Changing a minibinder against Nep1

The target is the ribosomal RNA small subunit methyltransferase Nep1 from Acidilobus.

Target sequence: METQKTLSSPLATSDDRGRVSESTDEEALPIAEDELMAKVTVVLLEAALELIPEQIAGHPQVVRTARRYGLRPGEMLLDAGIHWKAMRSLEAWWRRGRPDIVHLSLLNLLEKAPVREGLAEVFVHLQDGRVIAFSPGVRLPKNYDRFKGLMAQVLRVGRAPPEGEPLIWTAAKDLRGFLGNRGLILLSEDAEVEERPADIVREAYETGSAIGFGAFPRGPFSKDVLSLATKMVRIRGGEPLKAWDVACALSCALYDLAERLKG

Starting binder sequence: SEDDEIMRALVQELAERLESGSDDQEEMIEIVRGMYERINNSKYTDEAEKVLFHVILYRDNVTAELFQAIEEMFKKADQ

Here is the predicted structure of the unmutated complex.
């Protein structure tokens, strides 16, 4: 897969027949088929990641922590570990304010070779509908407070860094627009069909379907997400998996896929 | 007071069960009901509310009965 050419090729194209343009030497030739290799799209669905809502901005738990960091409430992420009392007044509070779920899940995917080398791409679908993209070159903070600060900027500004080449950006306004004609393989503990992670990843690679799993602590998927699912599967294992465990299982399966593609 | 000592013990026991992750929904409901009897008569009310909130947020499974018992606690505490 990846070569120095991915750094130079995105703008080379061109036209679209998938593979390739030129009146010059080999570097001017149409892009070879290996530069159009299928990628596996992984989406963290309905992620529990949001800025502090105005409804609770005046609550003492919010005001105290905003003052400590020298920030306005709307510049900070909602976090159940800090804002638990303020959150009781919010609709559906039990599924909100868990950036830690998103952080751990992303670290299990973004830090791994399949993503860094371009076999897989990772996206976060927010509960407000936006889909956030992550460059294969991004290095997320391992420190949770720094991660929260980074994602607060992304949610407020739409990208990070705020200027120059973005490493994190808004790819779509909603999941339907993001998926387009692609299918969605929805990972759900409620699914009747059980599959191994390796089979799930292979199917996504072969069909172009995205793989989605929930990045929220509890409750059902929304009707909108369910309506977009073209297949629902449960990962074989017998026990419910947390989001970061699903991310880990998918990463292992992506390593296996990468090995098979080499041979 | 007696209510304070009982509430503190209930908060501690619920926090321990939150960390264990065992399937103990009936025991947790009993603990929540004991807290309900005492929630407005104890100096540990904020600690009780915090641990109950964290059960909802951080425990992997919560039955509808446990969820409802916890919500009733929050309603009583808001009186």
């Amino acid at each position: 897969m990846e070569t120095q050419k991915t750094l130079s090729s995105p703008l080379a194209t061109s036209d679209d027949r998938g593979r390739v343009s030129e009146s010059t030497d080999e570097e001017a030739l149409p892009i070879a088929e290996d530069e159009l290799m299928a990628k596996v799209t992984v989406v963290l669905l309905e992620a529990a990641l949001e800025l502090i809502p105005e409804q609770i901005a005046g609550h003492p738990q919010v005001v105290r922590t905003a003052r400590r960091y020298g920030l306005r409430p709307g510049e900070m992420l909602l976090d159940a570990g800090i804002h638990w009392k303020a959150m009781r007044s919010l609709e559906a509070w039990w599924r909100r304010g868990r950036p830690d779920i998103v952080h751990l899940s992303l670290l299990n995917l973004l830090e791994k070779a399949p993503v860094r080398e371009g076999l897989a791409e990772v996206f976060v679908h927010l509960q407000d509908g936006r889909v956030i993209a992550f460059s294969p070159g991004v290095r997320l903070p391992k420190n949770y407070d720094r991660f929260k600060g980074l994602m607060a900027q992304v949610l407020r500004v739409g990208r990070a860094p705020p200027e120059g080449e973005p490493l994190i950006w808004t790819a779509a306004k909603d999941l339907r627009g993001f998926l387009g004609n692609r299918g969605l393989i929805l990972l759900s503990e409620d699914a009747e069909v059980e599959e191994r992670p390796a089979d799930i990843v292979r199917e996504a690679y072969e069909t172009g379907s995205a793989i989605g799993f929930g990045a929220f602590p509890r409750g059902p998927f929304s009707k909108d997400v369910l309506s977009l699912a073209t297949k629902m599967v449960r990962i074989r294992g017998g026990e419910p998996l947390k989001a970061w465990d699903v991310a880990c299982a998918l990463s292992c399966a992506l390593y296996d896929l990468a090995e098979r593609l080499k041979g | 007071s007696e209510d304070d000592e009982i509430m503190r013990a209930l908060v501690q026991e619920l926090a321990e069960r939150l960390e264990s992750g065992s399937d103990d929904q009936e025991e947790m409901i009993e603990i929540v009901r004991g807290m309900y009897e005492r929630i407005n008569n104890s100096k540990y009310t904020d600690e009780a509310e915090k641990v109950l909130f964290h059960v909802i947020l951080y425990r992997d499974n919560v039955t509808a009965e446990l969820f409802q018992a916890i919500e009733e606690m929050f309603k009583k505490a808001d009186q």

All structures here are computed, and every effect on binding is a prediction drawn from the modelled interface, not a measurement.

Q: The starting design is the first incumbent, the best design so far against which a variant is judged. What does R59A, in the binder's loop after helix 3, do to it?

A: Predicted binding is about the same. R59 hydrogen-bonds to the target's R218 through the backbone, an interaction that in principle needs no long side chain. The variant has no reliable modelled pose, however, so whether A59 keeps that bond is unclear. The starting design stays.

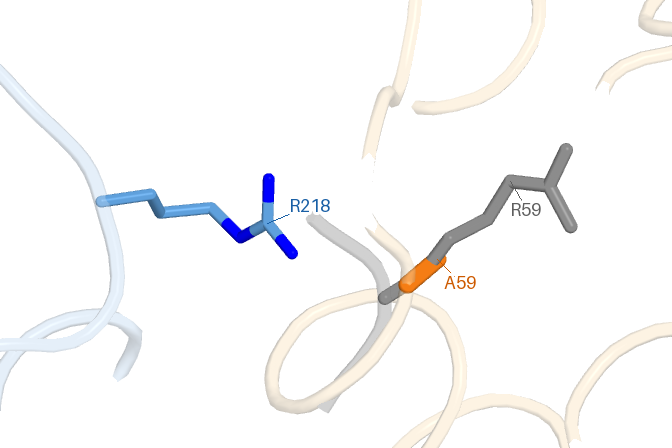
R59A beside the target's R218, with the old side chain in gray, the new one in orange and target residues in blue. Each close-up shows one of several predicted models, with close polar atoms joined by dashes; the discussion ignores those that don't recur across predictions.

Q: How does I56V, in the binder's helix 3, compare with the starting design?

A: It is a predicted gain. Like isoleucine, valine rests against the target's W93 and W94 and keeps a backbone hydrogen bond to R218. Elsewhere, the binder's Y58 picks up contact with the target's A80. Valine is one carbon smaller but still hydrophobic, so it may let the helix settle closer while still covering the tryptophans. This variant becomes the incumbent.

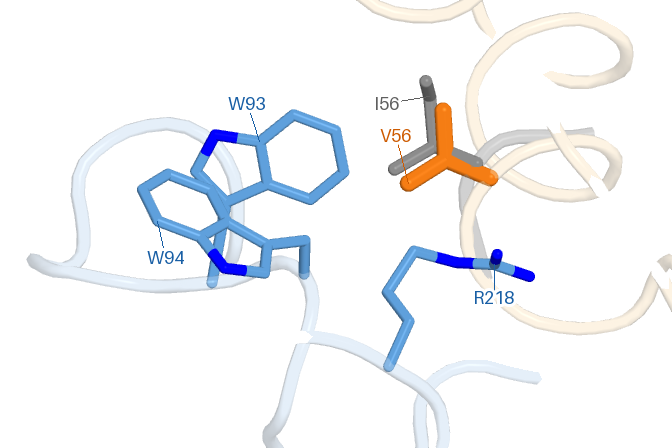
I56V with the target's W93, W94 and R218.

Q: What follows from making E49N+L57V, both in helix 3?

A: The pair is predicted to be tolerated, with no real advantage. E49 forms a salt bridge with the target's R88, whereas neutral N49 only grazes W84. L57 lies among the target's A80, W93, W94, R98 and P217; the shorter V57 reaches just W93 and R98, keeping the backbone hydrogen bond to R98. The thinner contacts do not explain the level outcome, and the effects of the two changes cannot be separated. Neither is kept.

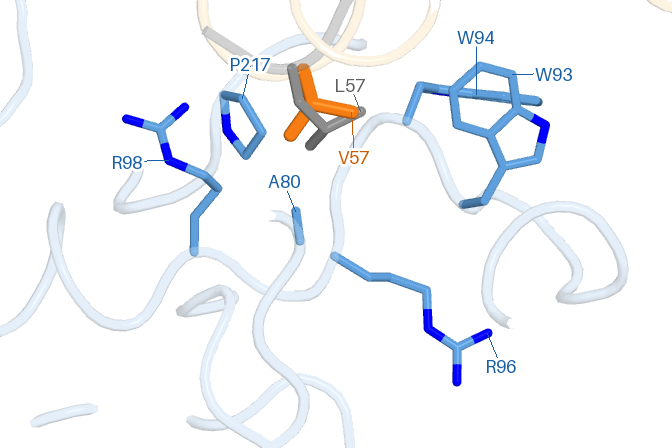
L57V with the target's A80, W93, W94, R96, R98 and P217.

Q: What is the effect of F74E in the binder's helix 4?

A: Predicted binding is much weaker. F74 lies against the target's R88 and W93 and makes a backbone hydrogen bond to R88. Glutamate might seem a natural partner for arginine, but the variant cannot be placed with confidence. Probably the site favors a broad nonpolar face, and a charge beside the tryptophan is a poor substitute. F74 is retained.

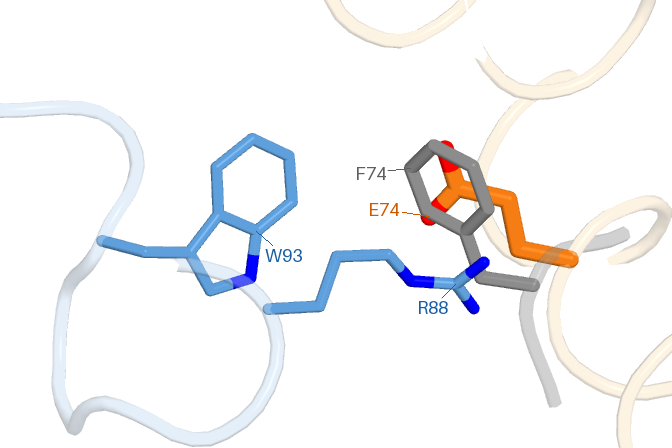
F74E with the target's R88 and W93.

Q: How does the binder respond to D46W+H54I in helix 3?

A: The combination is predicted to be severely damaging. In the incumbent, D46 pairs with the target's positively charged K85, and H54 leans on W84. Tryptophan cannot form that salt bridge, and isoleucine replaces a flat ring with a branched chain. With no dependable pose and no test of either change alone, the cause could be one or both. The incumbent stands.

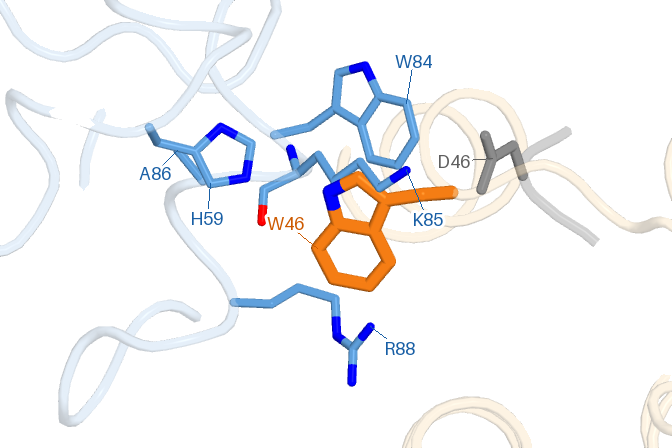
D46W, with the variant laid onto the earlier design's pose, near the target's H59, W84, K85, A86 and R88.

Q: What does R59A do in the binder that now carries V56?

A: This time predicted binding is stronger. A59 preserves the backbone hydrogen bond to the target's R218, although the neighboring binder residue D60 stops packing against K242. Removing a positive charge near R218 could help, but the same change made no clear difference earlier, so any benefit may depend on the background, and the contacts do not settle why. The incumbent now carries I56V+R59A.

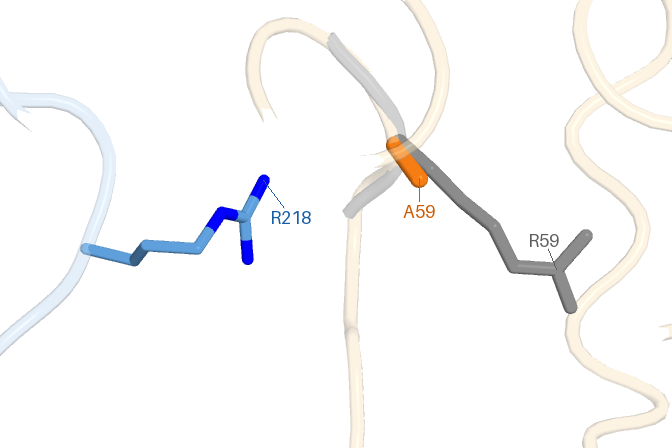
R59A with the target's R218.

Q: What about E2R, near the start of the binder's helix 1?

A: The result is a predicted loss. Neither residue makes lasting contact with the target, so the interface offers no direct explanation. An acidic residue generally stabilizes the start of a helix better than a basic one, which may matter here. E2 remains.

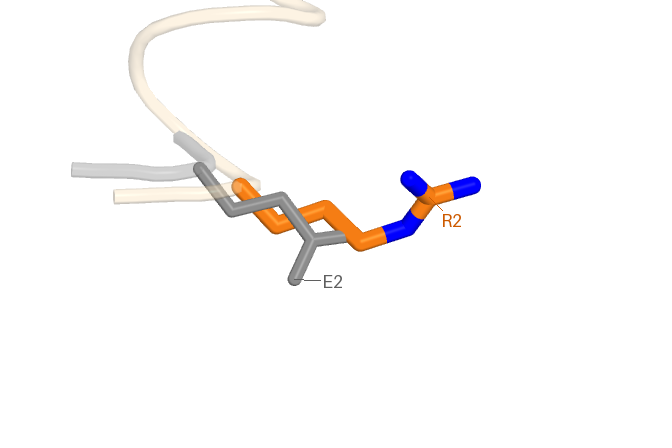
E2R, with no target residue close enough to be drawn.

Q: How does V62Y fare in the binder loop between helices 3 and 4?

A: It is predicted to be very harmful. V62 nestles against the target's R218, while the tyrosine variant yields no trustworthy pose. Aromatic rings often stack well on arginine, but this one may be too large for the space or may distort the loop. The change is dropped.

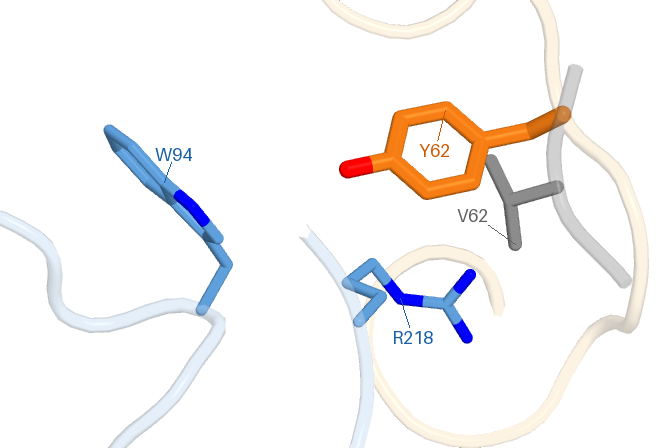
V62Y with the target's W94 and R218.

Q: What happens with Y58R, at the end of helix 3?

A: Predicted binding falls sharply. Y58 packs against the target's A80 and R98 and hydrogen-bonds to the backbone of G81. Arginine still touches R98 and gains a salt bridge with the target's D100, but gives up A80 and G81 and brings its positive charge close to that of R98. Contact with A80 also shifts from the binder's L57 to H54. Repulsion and the lost tyrosine interactions likely outweigh the new bridge, and Y58 stays.

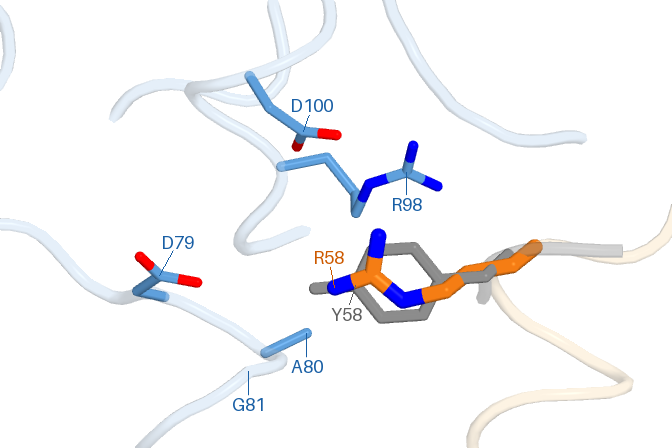
Y58R with the target's D79, A80, G81, R98 and D100.

Q: Where does E71Q, in helix 4, leave the binder?

A: The change is predicted to be harmless, with binding essentially level. E71 has no persistent target contact, and glutamine, similar in size but uncharged, merely brushes the target's W94. That suggests a position on the fringe of the interface. The incumbent is unchanged.

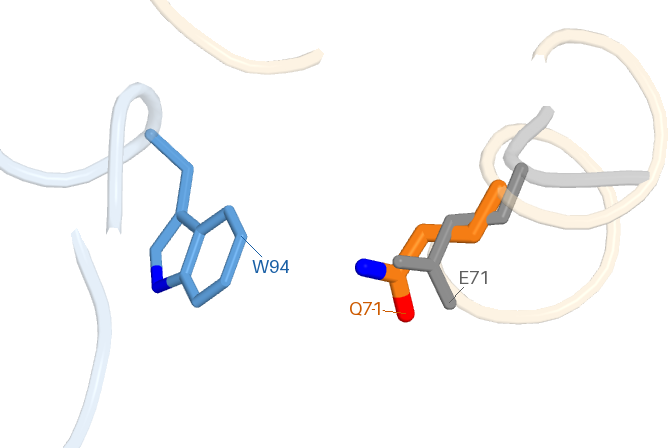
E71Q with the target's W94.

Q: What comes of F53Y, in helix 3?

A: A large predicted loss follows. F53 is surrounded by the target's A80, W84, M87, R88 and W93. Tyrosine adds only a hydroxyl, yet the model no longer finds a convincing pose. A snug, largely nonpolar pocket probably has neither room nor a hydrogen-bond partner for that group. The binder keeps F53.

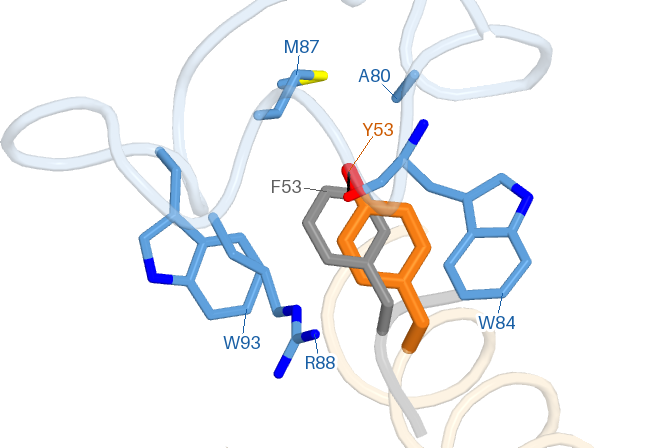
F53Y with the target's A80, W84, M87, R88 and W93.

Q: How does Y58F+A59F, where helix 3 meets the loop, compare with the incumbent?

A: Predicted binding is far weaker. F58 lacks the hydroxyl needed for the hydrogen bond to the target's G81, and F59 puts a bulky ring where alanine makes a backbone bond to R218. The variant's pose is uncertain, and either change could be responsible. Both replacements tried for Y58 remove its hydroxyl, which fits a role for that group without proving it. Neither change is adopted.

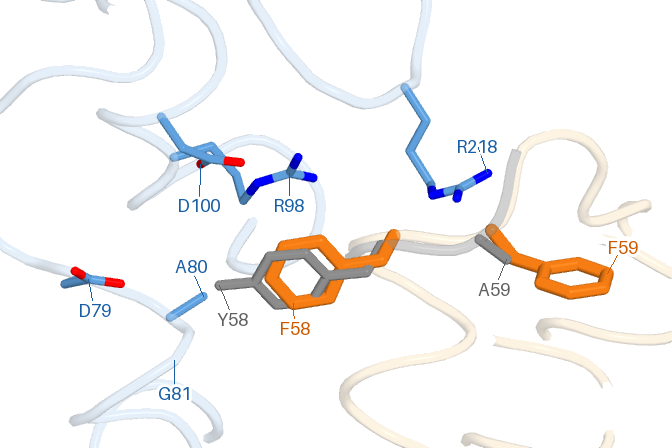
Y58F+A59F with the target's D79, A80, G81, R98, D100 and R218.

Q: What does F67Q do in helix 4?

A: It is predicted to be highly damaging. Both side chains touch the target's W94, but with glutamine the binder's L57 loses its packing on R98 and P217, and Y58 loses A80. The phenylalanine ring may therefore both cover W94 and brace helix 3, roles that a flexible polar chain would fill poorly. F67 is kept.

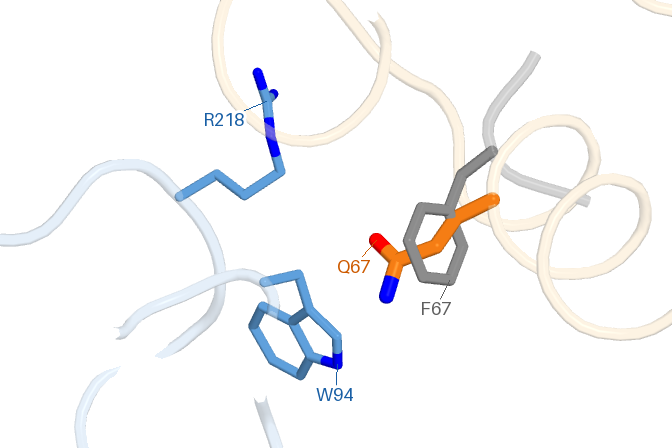
F67Q with the target's W94 and R218.

Q: What is the outcome of L57M+E71Q, in helices 3 and 4?

A: Together they are predicted to be advantageous. M57 keeps leucine's packing on the target's A80, W93, W94 and R98 and the backbone hydrogen bond to R98, but loses P217. Q71 lightly touches W93 and W94. Since E71Q alone was neutral on this same incumbent, the gain probably comes from methionine or from the pairing. Its flexible, unbranched chain may fit the site more comfortably, though the contacts alone do not show why. Both changes enter the incumbent.

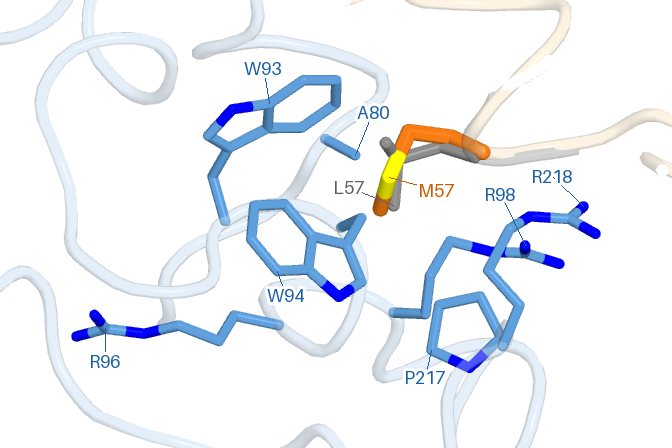
L57M with the target's A80, W93, W94, R96, R98, P217 and R218.

Q: What does F74S, in helix 4, do to this incumbent?

A: Predicted binding is weaker. Serine holds no steady contact where F74 covered the target's R88 and W93, and the binder's D78 loses its salt bridge with R88. The binder's V55 gains a backbone hydrogen bond to R218, F67 reaches R218 and M57 reaches P217, but these apparently do not compensate. As with F74E, losing the ring is the likely cost, and the change is not kept.

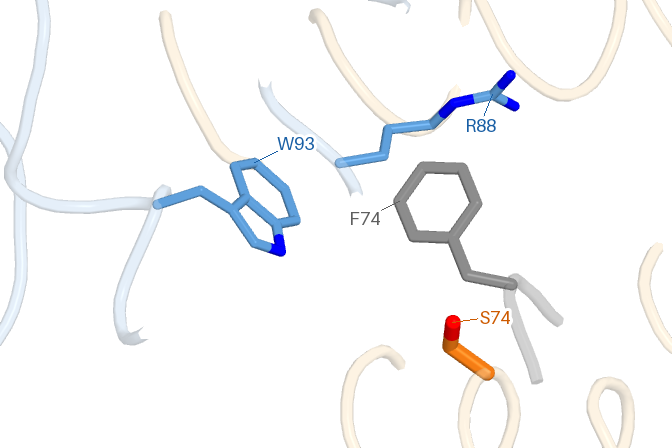
F74S with the target's R88 and W93.

The best design overall carries I56V+L57M+R59A+E71Q. Its predicted binding is much stronger than that of the starting design, and its interface is modelled with confidence.

Final binder sequence: SEDDEIMRALVQELAERLESGSDDQEEMIEIVRGMYERINNSKYTDEAEKVLFHVVMYADNVTAELFQAIQEMFKKADQ

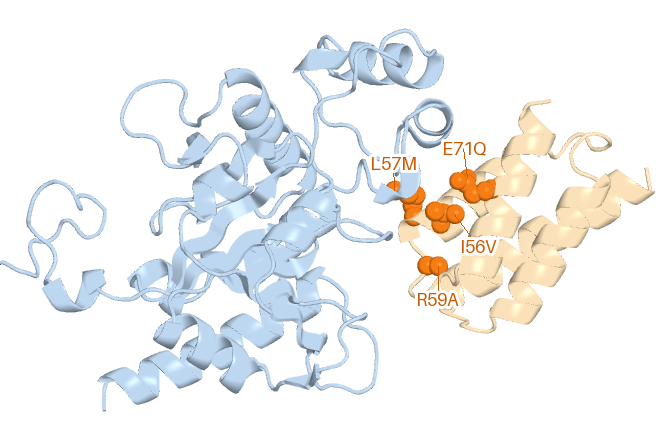
The whole final complex, with the target in pale blue, the binder in pale orange and the side chains that differ from the start as orange spheres.

For this target, the predictions favor a binder with a hydrophobic face over the target's W84, M87, W93 and W94. On the binder, that means phenylalanine at 53, 67 and 74, a compact valine at 56 and methionine at 57, tested alongside Q71. Tyrosine suits position 58, where it can bond to the target's G81 backbone. Near the target's R218, the favored loop has small residues, A59 and V62. Around the edge, the binder's D46, E49, D78 and D60 pair with the target's K85, R88 and K242, although none was changed alone and E49 could be replaced in one paired variant.

The predictions argue against polar replacements for the three phenylalanines, even an added hydroxyl at 53, and against a bulky ring at 62 or a positive charge at 58 beside the target's R98. They also disfavor arginine at binder position 2, away from the interface.